# Changing a minibinder against an ArsR family regulator

The target, an ArsR family transcriptional regulator from a Candidatus Aminicenantes bacterium: MIKLSYEQKIREVSTWLEALANPLRLKLFRLLAEGDFCVCELQRLLEVEQSRLSHQLRLLRLSGLIEAKEEGRWSVYSMAPKWKKHPLVVALKEALPMEALEKEAIERTKRESLRLKRLTPAQV

The starting minibinder, 85 residues long: LAEIVKDEFARMSPDEQRRFMREARPFLEAARRGAPPEELQDAFVRMLRALLGFTDSDPDAAEADRFLRRSPAHNAPEFAREVLQ

Predicted structure:
């Protein structure tokens, strides 16, 4: 593993801060700290137009904060591994805690996910 | 960055790919010529906007442009070096 110079660490944190200085991107990133989601699942949680979510997710991906992978017909987004346990993300979760209602909405979305139901024998 | 751009390009329709290349060619030419930093950055932002699919009428387009110009991760000289090797 190549150690990052201090200047590279500064650039990474600056990128992180600038990418998240947008309310919708901040909400998206915060939700991805709770699990991996496709666009339709995020749309259900945020009630934002799908094309708008897709554009903002592409911006986050281009900035290196999140990754996309194909699972069947879905593009699934996840937080990039280097950020998942990063101290800044730990602090973000503490600053933006999810209340019981938000947590239940996330769990309901996971239960009702067509993507996740395809991985089990249950019907959609 | 270059890996992400290649992956997004591969996911595009042929029309979207042609539109992206119309903006990517001027960037690559400017990079090869050693264009001034401001010119290189302008071309880079236009290329990235084409990659992301924003239209001029998109309500988020102006914010996206500001972000693309300011973000350290979107370094035009570094990207040029990666793709011109």

The site is mostly helical. Target L59 and L62 offer a greasy patch, with target R58 and R61 beside it and target R25 and R52 adding more positive charge. The binder meets this surface mainly with helices 1, 3 and 4.

All structures and outcomes here are computed predictions, with no binding measurements behind them. Each trial modifies the template, meaning the best design so far, and is compared with it. Residues belong to the binder unless marked as the target's.

## E8→A + E63→M

E8 in helix 1 forms a salt bridge with target R61, and E63 in helix 4 forms one with target R25. Does E8→A + E63→M bind less tightly than the template?

Yes, far less tightly in the prediction, and no reliable pose emerges. Losing both charge pairs may be responsible, though their shares can't be separated.

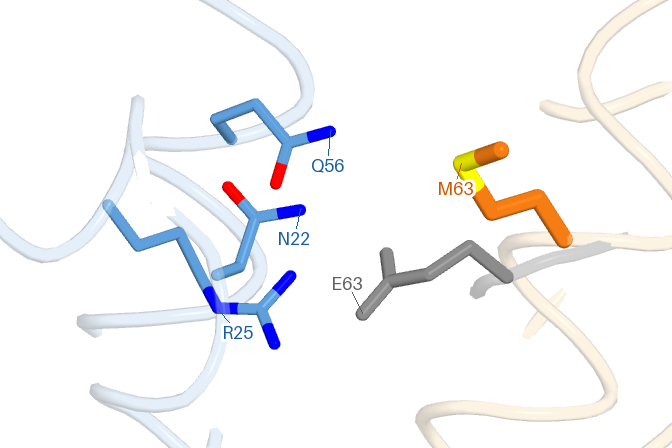
E63→M laid onto the template's pose near target N22, R25 and Q56, with the old side chain gray, the new one orange and target residues blue. Dashes in these pictures mark polar contacts in a single prediction; the text counts only contacts that most of the models share.

## E8→L

Here only E8 changes, giving up the charge it pairs with target R61. Would I regret ordering E8→L?

Not really; predicted binding is about the same. Leucine rests against target R58 and L62, so nonpolar contact may make up for the salt bridge.

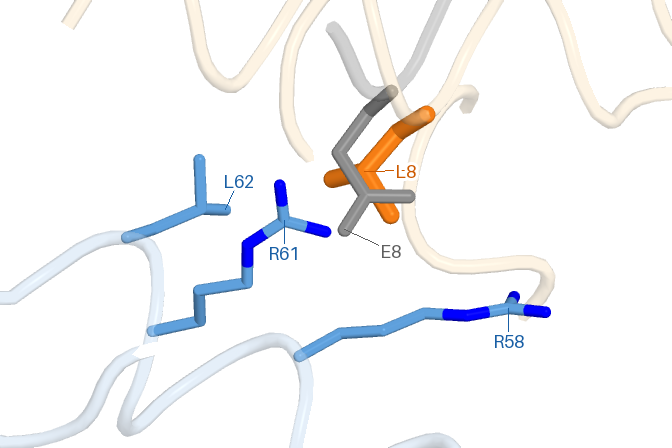
E8→L beside target R58, R61 and L62.

## R69→Y

R69 in helix 4 has no lasting contact with the target. True or false: with R69→Y, the binder no longer binds as well.

False; it is expected to bind about as well. Tyrosine finds no partner either, which probably explains the tie.

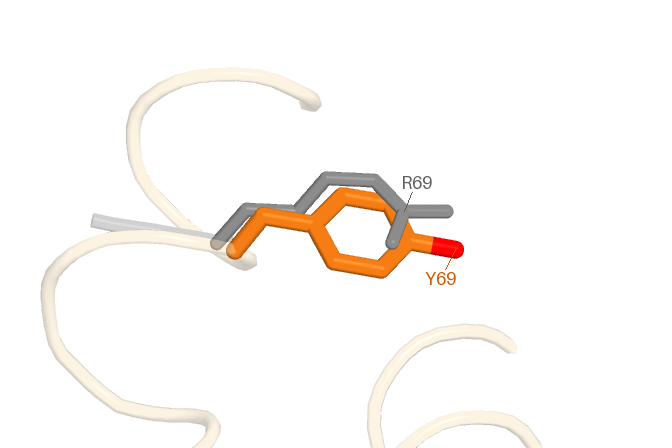
R69→Y, with no target residue close enough to draw.

## E8→D

Aspartate shortens the acid that pairs with target R61. Does E8→D loosen the binder's hold?

No, computed binding is roughly equal. D8 bridges to both target R58 and R61, but D7 stops packing against target R61, so gains and losses may cancel.

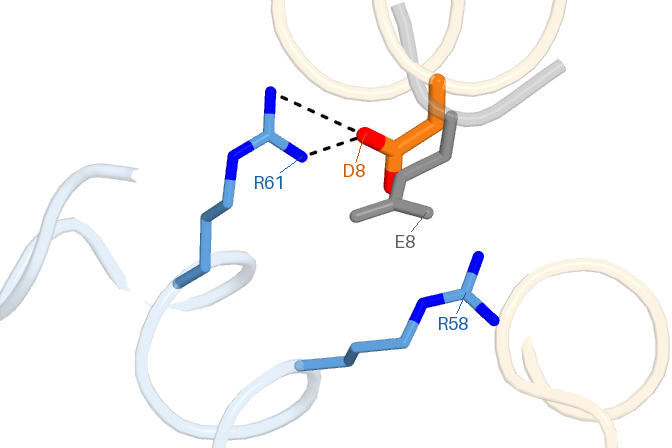
E8→D with target R58 and R61.

## D7→E + E78→L

D7 in helix 1 lies against target R61 and pairs with its charge, while E78 in helix 4 grazes target R11. Is D7→E + E78→L an order I'd regret?

Not really; modelled binding hardly moves. E7 keeps the salt bridge, which seems to suffice, and L78 makes no steady contact.

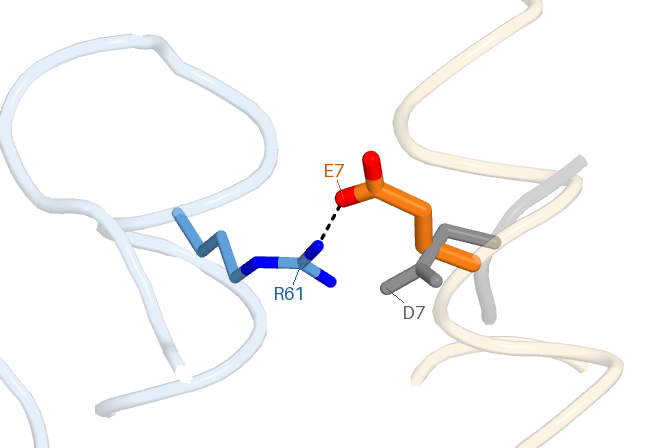
D7→E next to target R61.

## E63→L + E78→Q

E63 pairs with target R25, and E78 only brushes target R11. With E63→L + E78→Q, does the binder fall short of the template?

Yes, it is predicted to bind less well. Neither new residue holds on to the target. The lost salt bridge is the likelier cause, since E78 had little contact to lose.

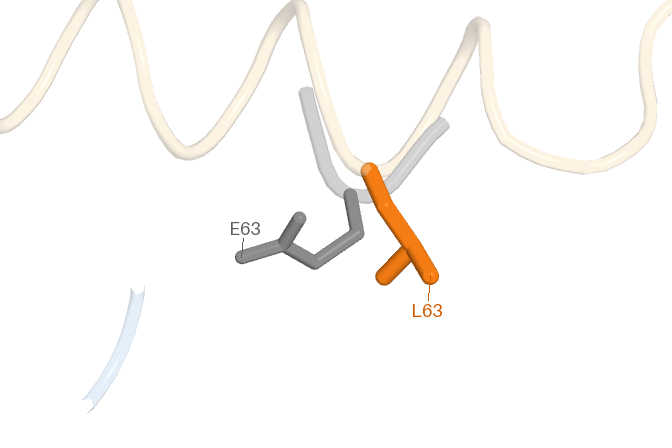
E63→L, with the old binder laid onto the new pose and no target residue near enough to draw.

## H74→G

H74 in helix 4 leans on target L62. True or false: H74→G, which removes that side chain, weakens binding.

False; the prediction is roughly level. Glycine makes no steady contact, and a few contacts elsewhere fade too, so the histidine appears dispensable in this template.

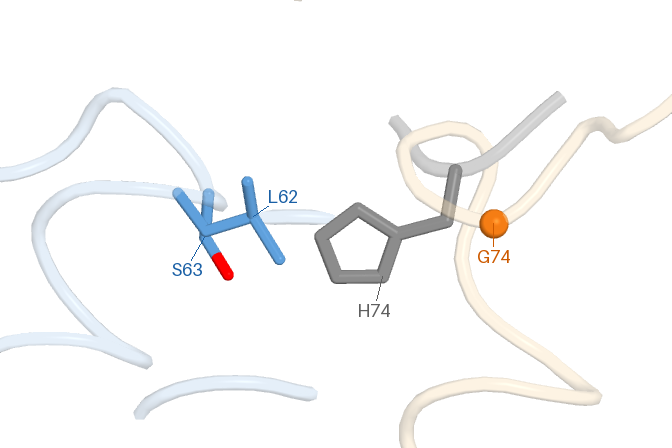
H74→G near target L62 and S63.

## E78→D

E78 just reaches target R11. Would I be sorry to order the shorter E78→D?

Not really; expected binding is about the same. D78 has no stable partner, consistent with a position at the fringe of the interface.

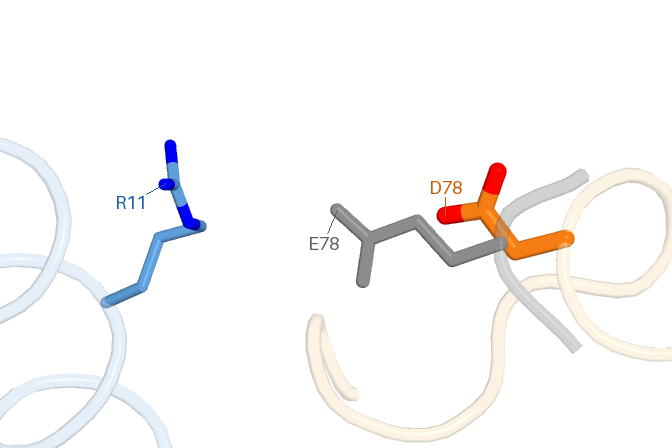
E78→D and target R11.

## L52→K + E63→R

L52 in helix 3 nestles against target R58, L59 and L62, with a backbone hydrogen bond to that arginine. E63 pairs with target R25. Does L52→K + E63→R leave the binder unable to match the template?

Yes, predicted binding is far worse, with no dependable pose. Lysine would bring charge to a greasy patch, and arginine would face the positive target R25. Either could do the damage.

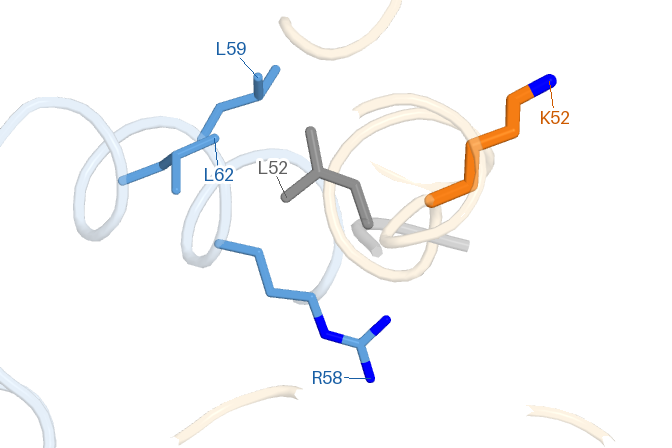
L52→K laid onto the template's pose by target R58, L59 and L62.

## V5→I

V5 in helix 1 skims target L62. Does the bulkier V5→I variant bind less tightly?

No, the two are modelled as roughly equal. Isoleucine also only skims that leucine, so its extra carbon apparently adds little.

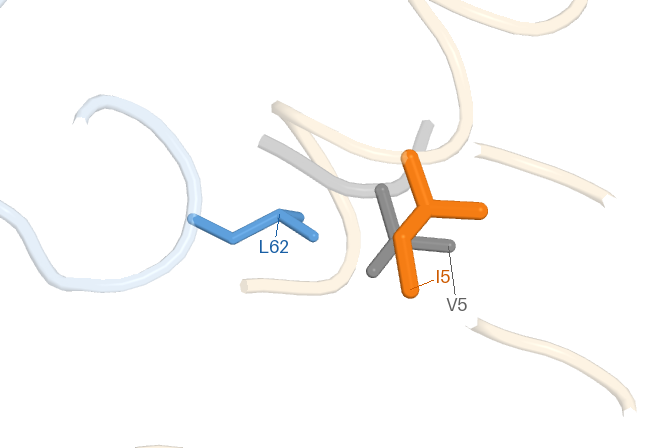
V5→I beside target L62.

## L52→M + F67→Y

L52 covers target R58, L59 and L62, while F67 in helix 4 sits on target E18, A19 and L59. Would I regret L52→M + F67→Y?

Not really; predicted binding holds steady. Both replacements keep those contacts, likely because they remain large and mostly nonpolar. Y67 also reaches target R25 and hydrogen-bonds to target S63, but D58 and H74 lose contacts.

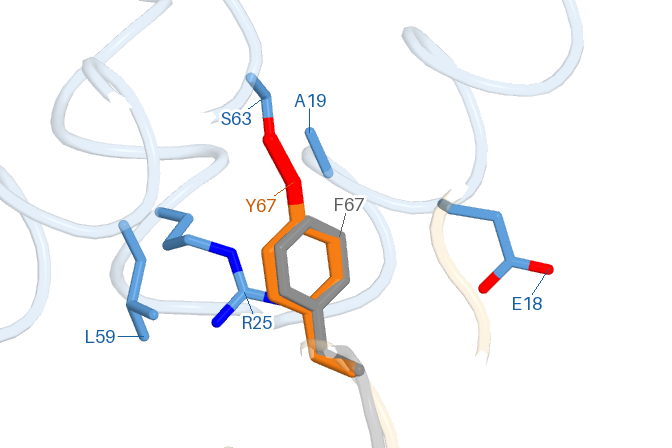
F67→Y among target E18, A19, R25, L59 and S63.

## V5→R + L52→Q

V5 lies at the edge of the target's leucine patch, and L52 sits squarely on it. True or false: with V5→R + L52→Q, the binder no longer binds as well.

True, by a wide predicted margin, and no pose can be trusted. A polar amide probably suits the patch poorly where methionine is tolerated, though R5 may contribute.

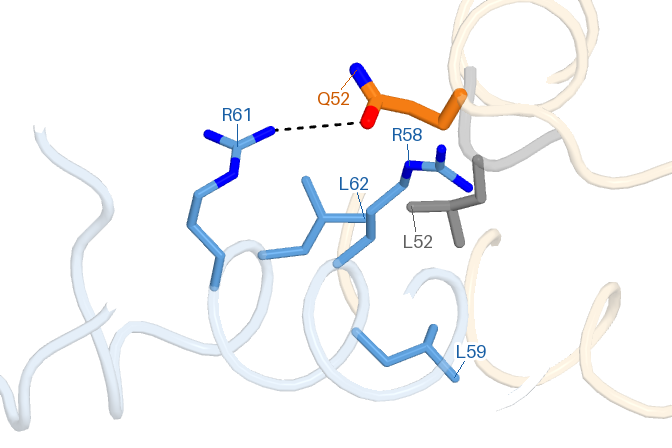
L52→Q with target R58, L59, R61 and L62.

## P72→Y

P72 in helix 4 makes only glancing contact with target R11, S14, T15 and E18. Does P72→Y bind less tightly than the template?

No, it is predicted to bind far more tightly, and it becomes the template. Y72 presses against target T15 and L62 and hydrogen-bonds to that leucine's backbone. The ring plausibly fills space proline cannot reach, and removing proline may ease the helix. Among other shifts, E16 in helix 2 gains a salt bridge to target R58.

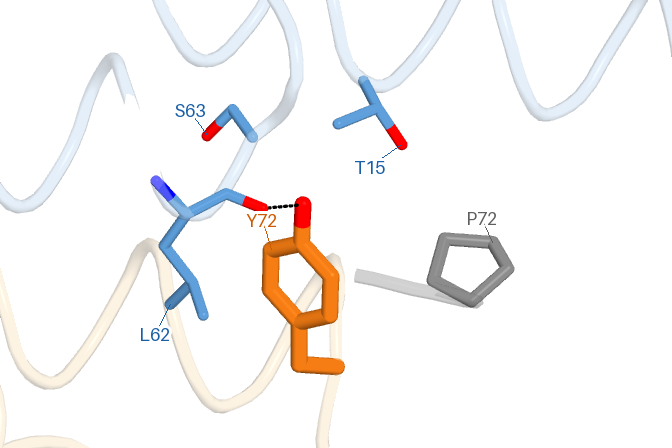
P72→Y near target T15, L62 and S63, with the old binder laid onto the new pose.

## F67→L

F67 spans target E18, A19 and L59. Is F67→L something I'd regret ordering?

Probably; computed binding gets worse. Leucine still meets target E18 and L59 but misses target A19. Phenylalanine and tyrosine both reach it, suggesting that this spot needs the breadth of a ring.

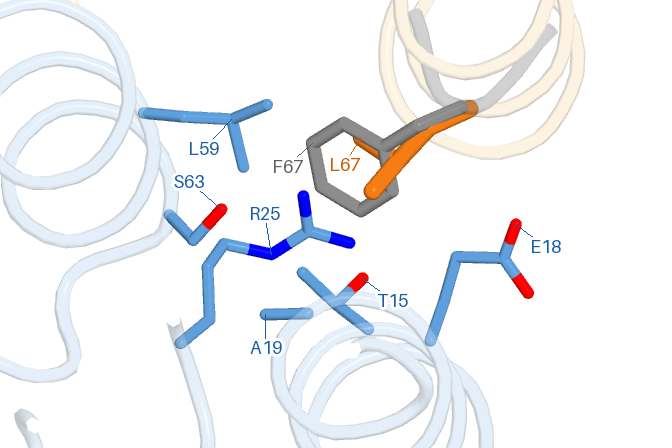
F67→L amid target T15, E18, A19, R25, L59 and S63.

## R69→Y alongside Y72

R69 still has no regular partner on the target. Does R69→Y cost any binding on this template?

No, the variant is expected to bind about as well. Y69 again stays out of the interface, so a tyrosine seems useful only where it can reach the target.

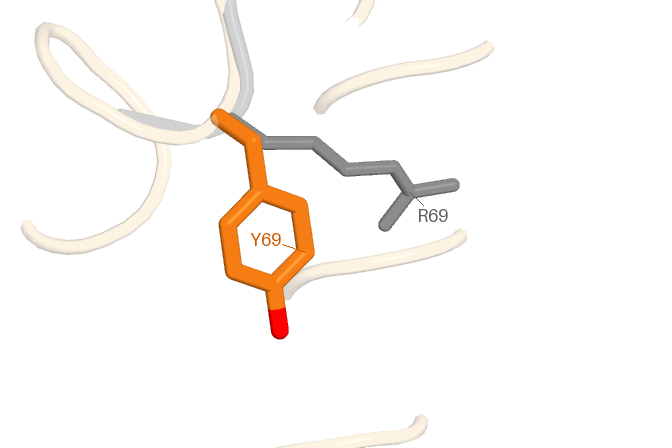
R69→Y, with no target residue in drawing range.

## A2→L + E8→L

A2 in helix 1 makes no steady contact. E8 now lies along target R58 and forms salt bridges with it and target R61. True or false: A2→L + E8→L binds less tightly.

False; predicted binding improves, and both changes join Y72 in the template. L8 tucks against target R58, R61 and L62, probably using the arginines' nonpolar stems, while L2 stays clear. That points to L8, but E8→L alone was neutral earlier, so the gain may depend on Y72 or L2.

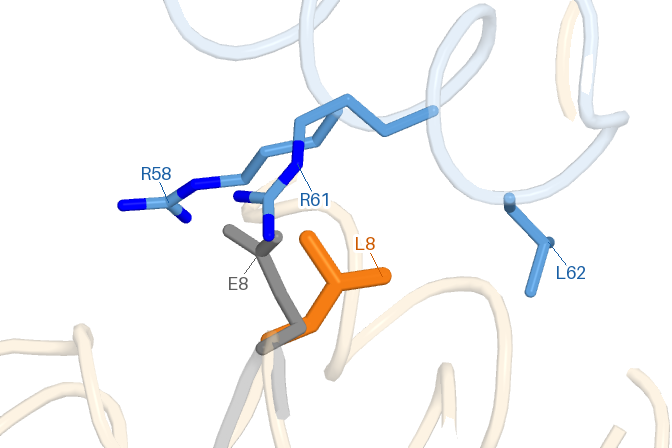
E8→L against target R58, R61 and L62.

## L8→K

L8 sits among target R58, R61 and L62. Would I regret ordering L8→K?

Very probably; modelled binding is far worse. Lysine loses that packing and puts a positive charge near target R58. The binder's D7 and R11 lose their salt bridges too, suggesting that repulsion unsettles helix 1.

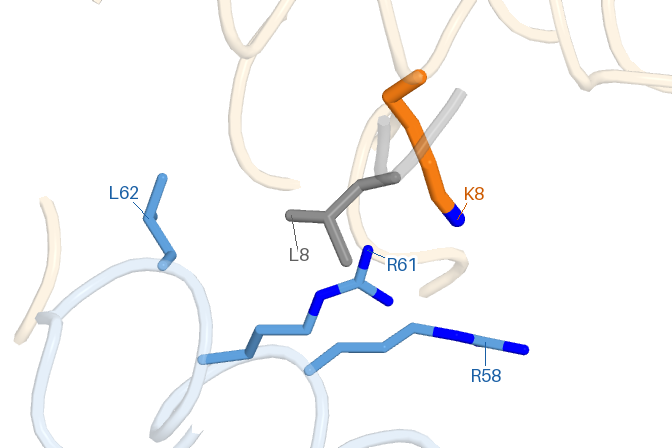
L8→K facing target R58, R61 and L62.

## D60→E + E63→F

D60 in helix 4 pairs with target R52 and hydrogen-bonds to target Q56. E63 touches target N22 and pairs with target R25. With D60→E + E63→F, does the binder fall behind the template?

Yes, it is predicted to bind less well. F63 rests on target R25, while E60 takes over that salt bridge and hydrogen-bonds to target N22 and Q56. Target R52 loses its partner, so one acid apparently can't do the work of two.

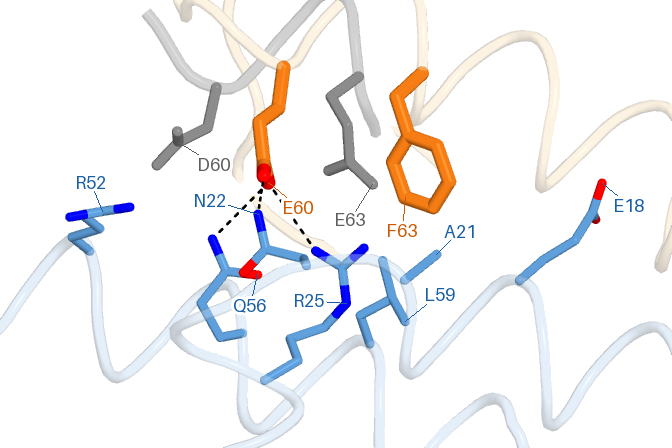
D60→E + E63→F with target residues including N22, R25, R52 and Q56.

## D7→R + L8→K

D7 pairs with target R61, and L8 contacts target R58, R61 and L62. Does D7→R + L8→K bind less tightly?

Yes, far less tightly by prediction, with no credible pose. L8→K is damaging by itself, and reversing the charge of D7 probably adds repulsion.

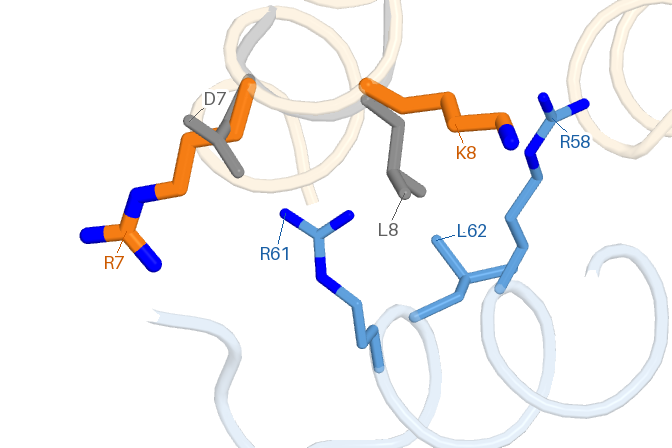
D7→R + L8→K laid onto the template's pose near target R58, R61 and L62.

## What this target wants

The best design carries A2→L + E8→L + P72→Y. It is predicted to bind far better than the start, with a confidently modelled interface.

Its sequence: LLEIVKDLFARMSPDEQRRFMREARPFLEAARRGAPPEELQDAFVRMLRALLGFTDSDPDAAEADRFLRRSYAHNAPEFAREVLQ

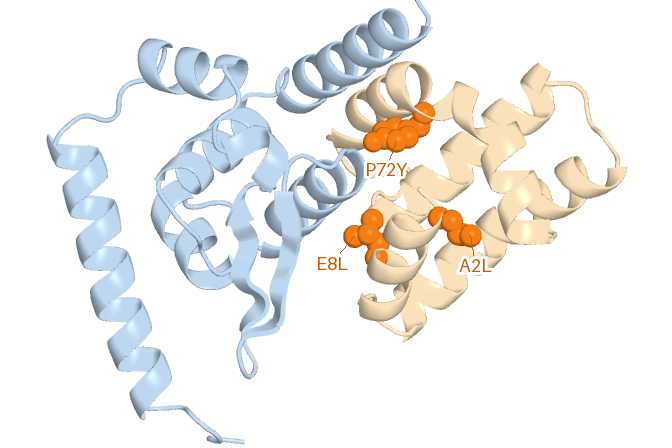
The final complex, with the target pale blue, the binder pale orange and the side chains from A2→L + E8→L + P72→Y as orange spheres.

The predictions favor nonpolar cover over target L59 and L62: leucine or methionine at binder position 52, an aromatic ring at 67, and tyrosine at 72, the clearest single gain. Leucine suits position 8, at least alongside L2 and Y72.

Around that core, they favor acids facing the target's arginines: D7 or E7 for target R61, E16 for target R58, D60 for target R52 and E63 for target R25. Fringe positions 69 and 78 seem to offer little.

They argue against positive charge at position 8 and against shrinking F67 to leucine. Polar side chains at 52 and loss of the acid at 63 also look worth avoiding, though both appear only in combination with other changes.